# Side-chain substitutions at a nanobody interface with acyl carrier protein

Target, an acyl carrier protein from Fibrobacterota: MDLPSDEQLLERVQNVAIEILKVKREEVTSGAKFIDDLGADSLDKVTLLMALEDEFKESISDEEAKELTTVGSTVDFIKRKIGGIKQ

Starting nanobody (VHH): QVQLQESGGGLVQAGGSLRLSCAASGNISSFDRMGWYRQAPGKEREFVAGIYGDRTYYADSVKGRFTISRDNAKNTVYLQMNSLKPEDTAVYYCAARLKGERGNYWGQGTQVTVSS

Co-folded model of the target and the binder:
């Protein structure tokens, strides 16, 4: 079982965001906010959540979803989830 | 040209049920996501439910009471609304996104009024 590097995790999150939100790669910085910076509406946000679950084969609860406000916080969450570290 | 038309709204007593329909002029399988929003007088439009592939998601205020589904053969998405409350009173809008596009197509809305 291969664990992705930090760079691979970031790239995969960026790819999902680009696909779901139809934004440019240069806009998808670690600090970019999905709603305020990338223009996600509510339907986009829930679709993004479901796409992330599919990409990483992880379940994301409603409570956990609250911390997925930026690209970077999403990478941090996935890293913890895949690494098995409970926060 | 994509057109969405909601139907099934009306007046219902609290505790009752309604089923809303959203008929699309195009093949709904060409949409990657569809959803329902609602807007009460004097309030902002708020998200109610969404469907993406086989996945569904609901706003907290409607979880357990509302169910979104779709029927590709009928080119229609549905919102089953059970245990209705007066605070569910609103105009309900269907929204959809074609694959590869930004922004939603919107229906014209259907009124749901829940009396106490």
């Amino acid at each position: 079982m291969d664990l992705p590097s930090d760079e691979q995790l970031l790239e995969r999150v960026q790819n999902v965001a680009i696909e779901i939100l139809k934004v440019k790669r240069e806009e998808v910085t670690s600090g970019a906010k999905f709603i305020d910076d990338l223009g996600a509406d509510s339907l986009d946000k829930v679709t993004l959540l479901m796409a992330l679950e599919d990409e990483f084969k992880e379940s994301i609860s409603d409570e956990e979803a609250k911390e997925l406000t930026t690209v970077g916080s999403t990478v941090d969450f996935i890293k913890r989830k895949i690494g098995g570290i409970k926060q | 040209q994509v057109q969405l038309q909601e139907s099934g709204g009306g007046l219902v007593q609290a505790g009752g049920s309604l089923r809303l329909s959203c008929a699309a002029s195009g093949n709904i399988s060409s949409f990657d996501r569809m959803g329902w929003y609602r807007q009460a007088p004097g309030k902002e439009r708020e998200f109610v439910a969404g469907i993406y592939g086989d996945r569904t998601y609901y706003a907290d205020s409607v979880k357990g009471r509302f169910t979104i589904s779709r029927d590709n053969a009928k080119n229609t998405v549905y919102l089953q609304m059970n245990s209705l409350k007066p605070e569910d009173t609103a105009v309900y809008y269907c929204a959809a996104r074609l694959k590869g596009e930004r922004g939603n197509y919107w229906g014209q809305g259907t009124q749901v009024t829940v009396s106490s």

The site is largely helical, with nonpolar target residues I20, L43, V46, L49 and M50 alongside acidic D41, D44, E53, D54 and D62. Numbering is sequential along each chain and follows no antibody scheme. All structures and binding effects are model predictions, and experiments might show otherwise.

Each variant is made from and compared with the template, the best design so far. Substituted residues always belong to the binder.

## CDR2 and its surroundings

R55→H replaces a CDR2 arginine that lies against target M50 and forms salt bridges with target E53 and D54. The substitution is predicted to impair binding, and the model cannot place the variant reliably. Histidine is shorter and mostly neutral, so it probably cannot sustain those charge pairs.

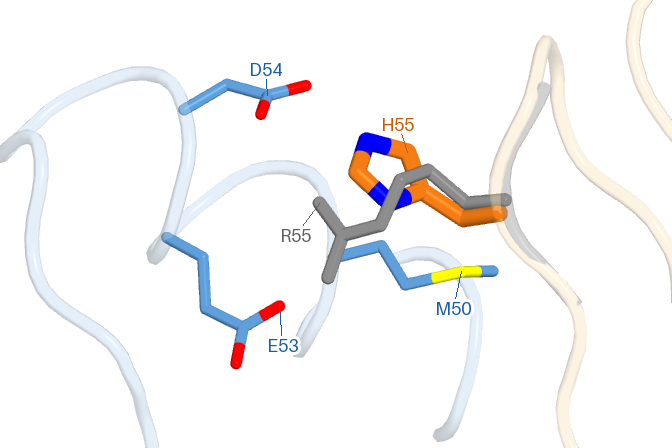
R55→H is overlaid on the template's pose, with the old side chain gray, the new one orange, and target M50, E53 and D54 blue. Only one of the repeated predictions is pictured each time, with dashes for its possible hydrogen bonds; the discussion ignores those that don't recur across predictions.

Next door, T56→L changes a residue that only grazes target M50. This variant is far less likely to bind, by the model, and its pose is uncertain. So faint a contact does not explain the loss, though threonine may support the local shape of CDR2.

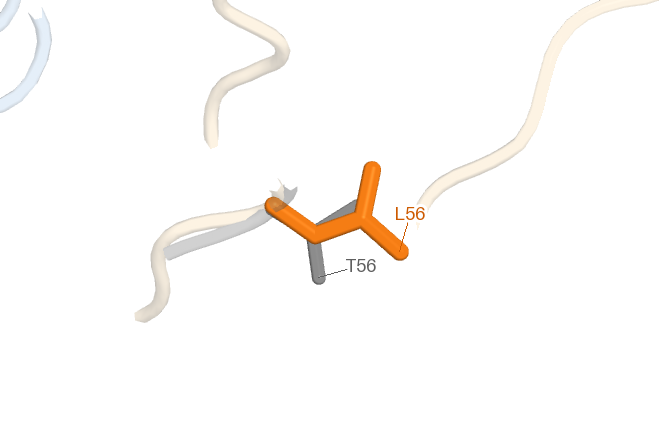
T56→L is overlaid on the template's pose, with no target residue near enough to draw.

G50→S in CDR2 is paired with E101→N in CDR3, where the original residues brush target L43 and K22, respectively. The pair is predicted to destabilize the complex severely, and no dependable pose emerges. A serine side chain could crowd the nonpolar surface, but the two effects cannot be separated.

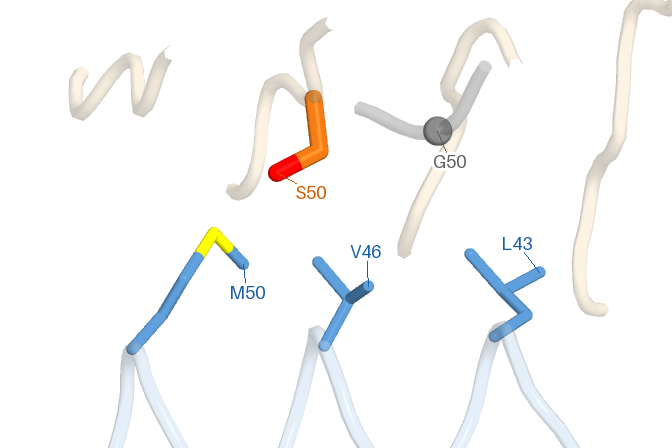
G50→S is shown with target L43, V46 and M50.

## CDR1 and the surface around target L43

R33→Q and Y52→I are made together. R33, in CDR1, forms a salt bridge with target D44, hydrogen-bonds to the I20 backbone and rests on L43 and T47. Y52, in CDR2, covers target I20, T47 and M50. The combination is predicted to impair binding greatly, leaving the pose unresolved. Losing the charge, the broad aromatic surface or both could account for this.

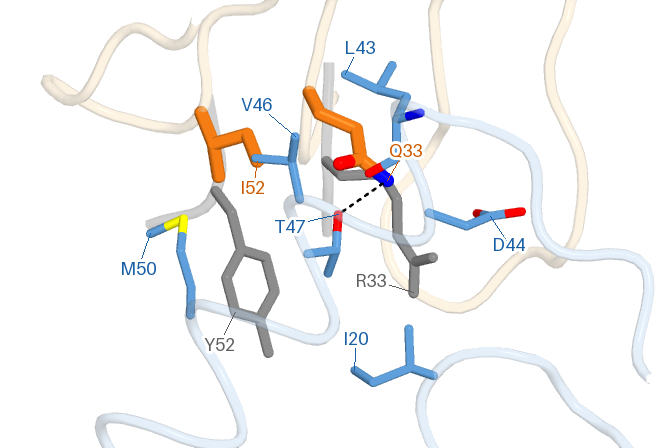
R33→Q and Y52→I are shown with target I20, L43, D44, V46, T47 and M50.

M34→L alters a CDR1 residue with only marginal contact to target L43. By the model, the variant is less likely to bind, and its placement is unreliable. This position usually points into the nanobody core, so the effect may be indirect.

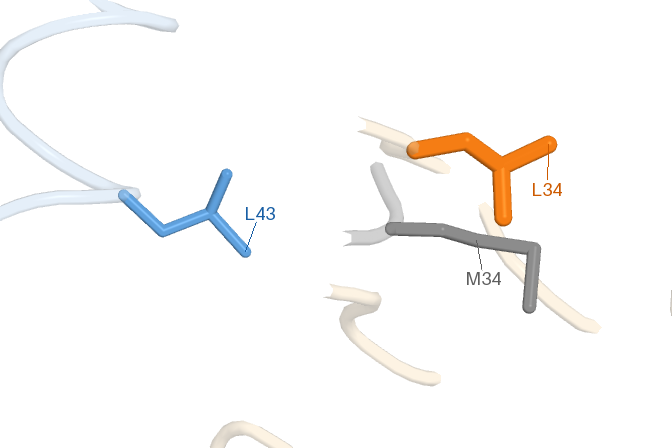
M34→L is shown beside target L43.

R33→Y changes only the arginine that engages target I20, L43, D44 and T47. It is predicted to destabilize the complex. The pose shifts, and the tyrosine settles against target M50. Binder F47 and Y57 gain contacts with M50, and R97 bonds to the target I20 backbone, but R55 loses target M50 and E53, and Y37 loses its bond to the L43 backbone. A neutral ring apparently cannot replace an arginine that combines charge pairing, hydrogen bonding and packing.

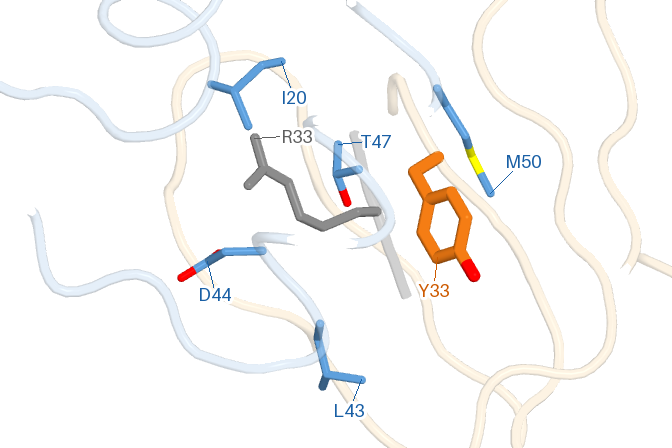
R33→Y is shown with target I20, L43, D44, T47 and M50.

## CDR3 and CDR2

G100→L adds bulk at a CDR3 position that skims target K22. Predicted binding is essentially unchanged. The leucine still only skims K22, although the binder's K99 backbone now bonds to that lysine and R102 to the target L38 backbone. The side chain probably buries too little surface to matter, and the template is retained.

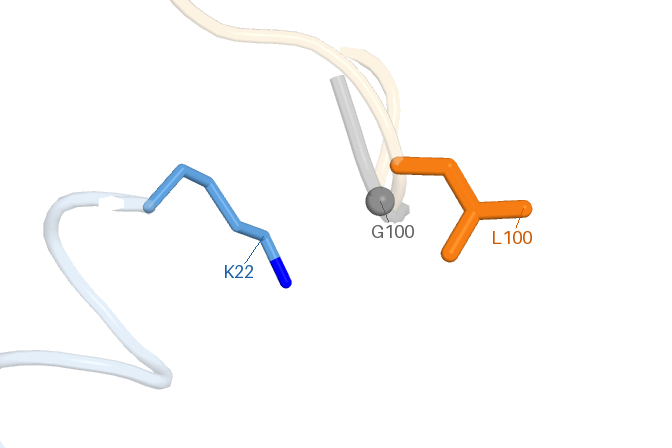
G100→L is shown next to target K22.

R55→I is combined with R102→K. R55 contacts target M50, E53 and D54, while R102, in CDR3, leans on target K22. The model rates this variant much less likely to bind and finds no settled pose. Isoleucine cannot form salt bridges, which fits the histidine result, but the lysine may also contribute.

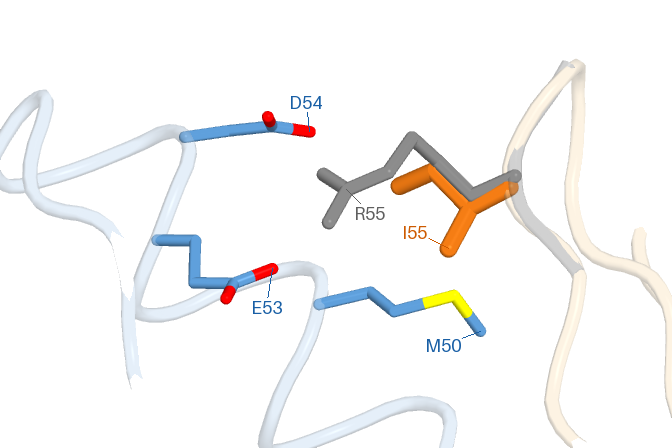
R55→I is overlaid on the template's pose near target M50, E53 and D54.

L98→R places a positive charge at a CDR3 position with no persistent target contact. The predicted stability of the complex stays about the same, and the substitution is not kept. The arginine finds no lasting partner either, suggesting that added charge needs an acidic group within reach.

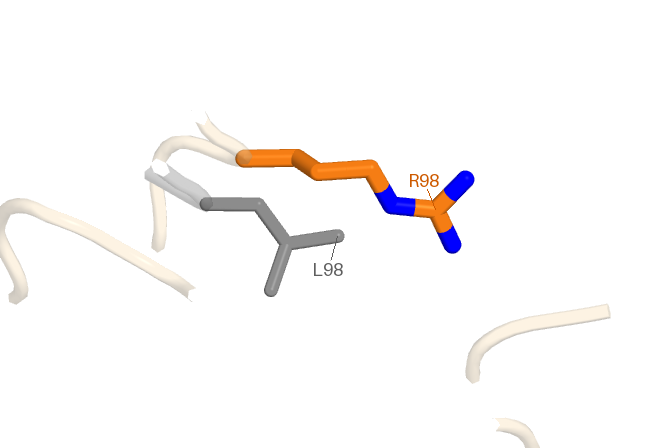
L98→R is shown with no target residue close enough to appear.

G50→P returns to the glycine lying lightly against target L43. It is predicted to impair binding, even though the proline meets target M50 and binder R102 gains a hydrogen bond to the target G39 backbone. Proline restricts the backbone and adds bulk. Together with the serine-containing variant, this suggests that position 50 may have little room for a side chain.

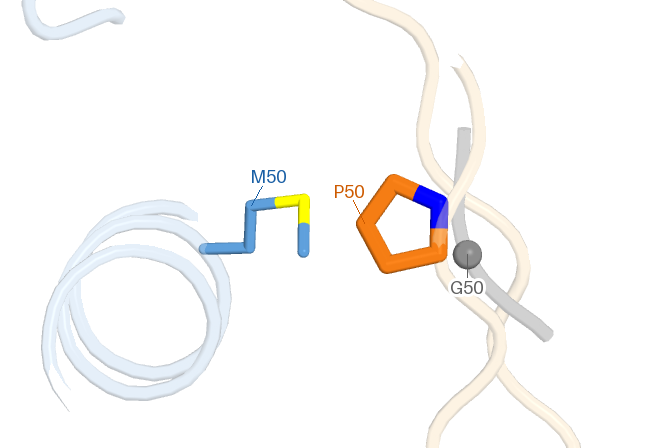
G50→P is shown near target M50, with the old binder overlaid on the new pose.

R97→W and G100→Y introduce aromatic rings into CDR3. R97 forms salt bridges with target D41 and D44, whereas G100 has only a glancing contact with K22. A large destabilization of the complex is predicted, with no trustworthy pose. Since position 100 tolerates leucine, the lost charge at 97 is the likelier cause, although neither substitution is tested alone.

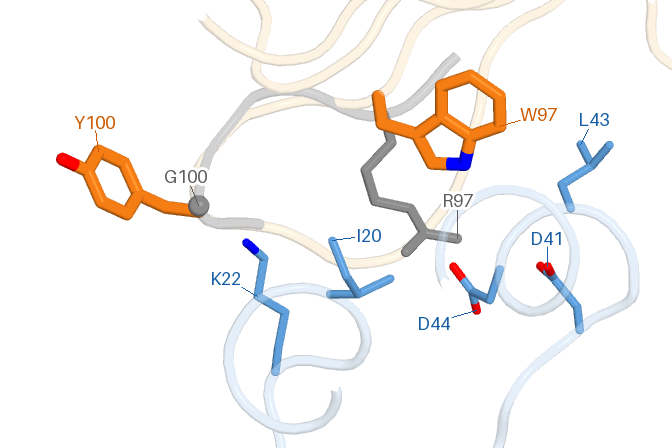
R97→W and G100→Y are shown with target I20, K22, D41, L43 and D44.

Y52→Q removes the ring covering target I20, T47 and M50, and T56→L again replaces the threonine at the fringe of M50. The variant is far less likely to bind, by the model, and cannot be positioned with confidence. T56→L alone already carries a large predicted penalty, so this says little about glutamine at 52.

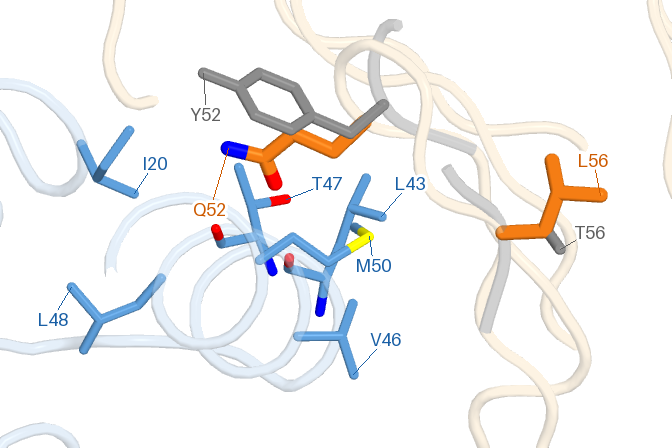
Y52→Q and T56→L are overlaid on the template's pose near target I20, L43, V46, T47, L48 and M50.

## The nonpolar patch and its acidic border

G35→A in CDR1 accompanies D54→E in CDR2. G35 lightly contacts target L43, and binder D54 has no regular partner on the target. The pair is predicted to improve binding and becomes the template. Neither new residue gains a contact, but their surroundings adjust. Binder Y37 hydrogen-bonds to target S42 in place of the L43 backbone, Y57 reaches target E53, and R55 meets target A51 while giving up its salt bridge with E53. A subtle reseating may underlie the gain, which cannot be assigned to either substitution.

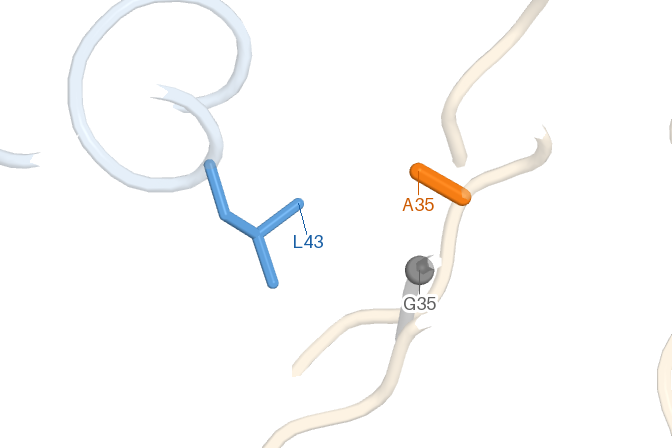
G35→A is shown beside target L43.

Y57→R replaces a CDR2 tyrosine that, in this template, lies across target L49, M50 and E53 and hydrogen-bonds to D62 and the I60 backbone. The substitution is predicted to stabilize the complex greatly and joins G35→A and D54→E in the template. The arginine keeps the contacts with target L49, M50 and I60 and forms salt bridges with E53 and D62. It probably suits this border because its aliphatic stem covers nonpolar residues while its charged tip reaches the carboxylates.

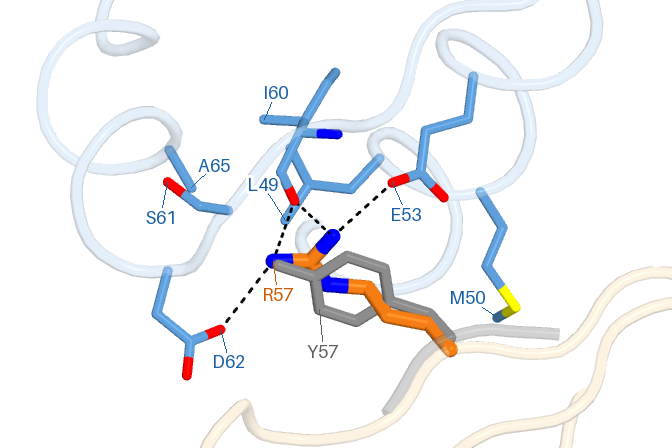
Y57→R is shown with target L49, M50, E53, I60, S61, D62 and A65.

R33→K is paired with Y52→R. R33 still engages target I20, L43, D44 and T47, and Y52 now hydrogen-bonds to target E19 as well as covering I20, T47 and M50. Binding is predicted to be strongly impaired. K33 contacts target T47 and M50 but misses D44 and the I20 backbone. R52 pairs with target E19 and touches M50 and A51, leaving I20 and T47. Binder R102 picks up target D44, while Y37, R55 and D60 lose contacts. The new charge pairs apparently do not make up for the original fit.

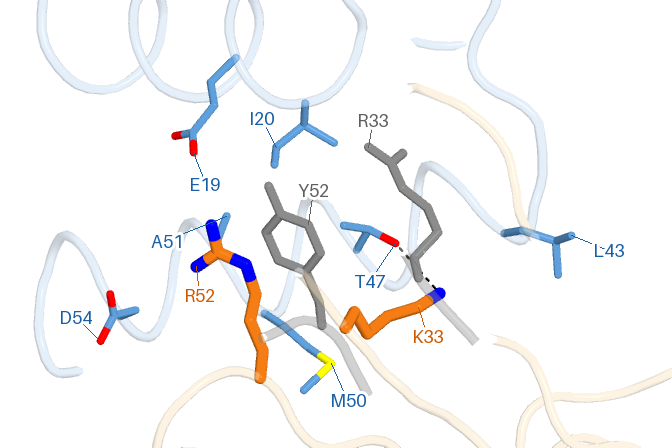
Y52→R and R33→K are shown with target E19, I20, L43, T47, M50, A51 and D54.

## The ends of CDR3 and the acidic residues

A96→Y enlarges a residue that just reaches target L43. By the model, the variant is about as likely to bind as the template, which stays in place. The tyrosine makes no consistent target contact, so its ring probably adds nothing to the interface.

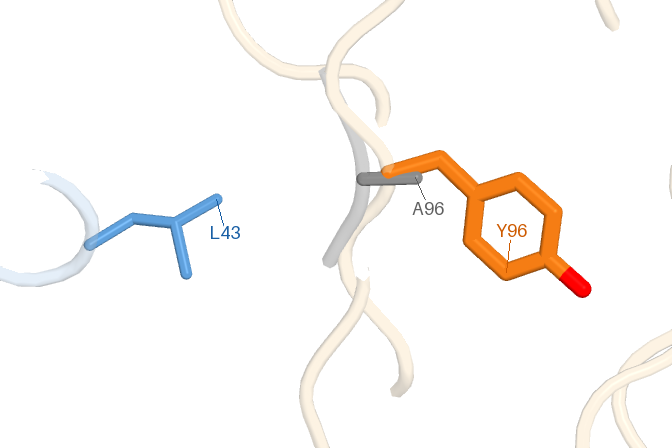
A96→Y is shown near target L43.

R97→K and N104→W alter the arginine paired with target D41 and D44 and the asparagine hydrogen-bonded to D41. They are predicted to destabilize the complex substantially. Yet K97 keeps the salt bridges and touches target L43, and W104 keeps the hydrogen bond while lying against target D41, S42 and L43. Binder R102 gains a bond to the target L21 backbone, and D60 loses one to the D62 backbone. These contacts do not readily explain the loss.

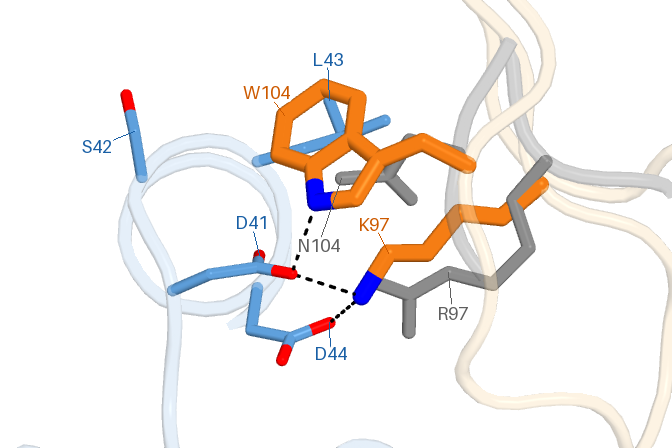
R97→K and N104→W are shown with target D41, S42, L43 and D44.

R57→A is combined with R102→K. R57 spans target L49, M50, E53, I60 and D62, whereas R102 has only fleeting contact with target L21 and K22. The variant is much less likely to bind, by the model. The pose shifts, with A57 touching only target V46 and K102 resting on K22. Binder Y37 and Y52 lose their hydrogen bonds to target S42 and E19. Removal of R57 is the probable cause, given its earlier benefit, though R102→K is never tested alone.

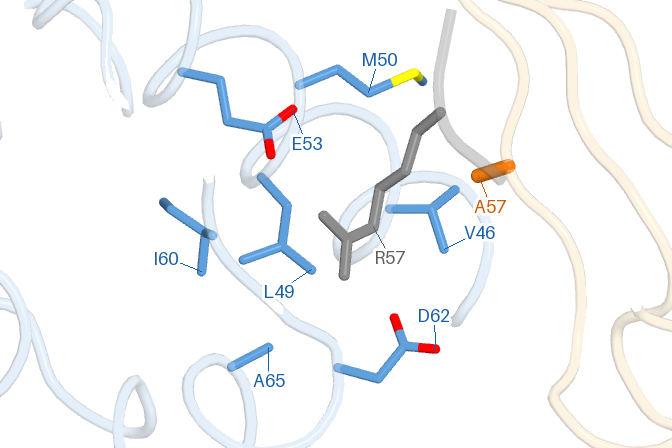
R57→A is shown with target V46, L49, M50, E53, I60, D62 and A65.

## What the target favors

The best design carries G35→A, D54→E and Y57→R. It has a confidently modelled interface and is predicted to bind far better than the starting nanobody.

Final sequence: QVQLQESGGGLVQAGGSLRLSCAASGNISSFDRMAWYRQAPGKEREFVAGIYGERTRYADSVKGRFTISRDNAKNTVYLQMNSLKPEDTAVYYCAARLKGERGNYWGQGTQVTVSS

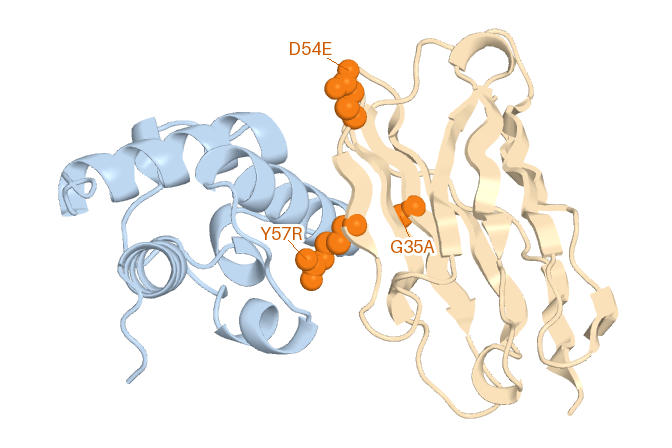
The final complex shows the target in pale blue and the binder in pale orange, with side chains that differ from the start as orange spheres.

The predictions favor long, positively charged side chains that cross the target's nonpolar surface to reach its acidic residues. Binder R57, the clearest single gain, pairs with target E53 and D62. R33 pairs with target D44, R55 with target D54, and R97 with target D41 and D44. Aromatic residues complete the modelled interface, with Y52 over target I20, T47 and M50, and framework Y37 and F47 at target S42 and V46. Binder N104 supplies a hydrogen bond to target D41, and A35 and E54 are favored as a pair.

The predictions argue against neutral replacements for the interface arginines, and offer no support for lysine at 33 or 97, although it is tested only in combinations. They also disfavor leucine at 34 or 56 and proline at 50, despite the faint contacts of the original residues. Added bulk at 96 or 100 and added charge at 98 bring no predicted benefit.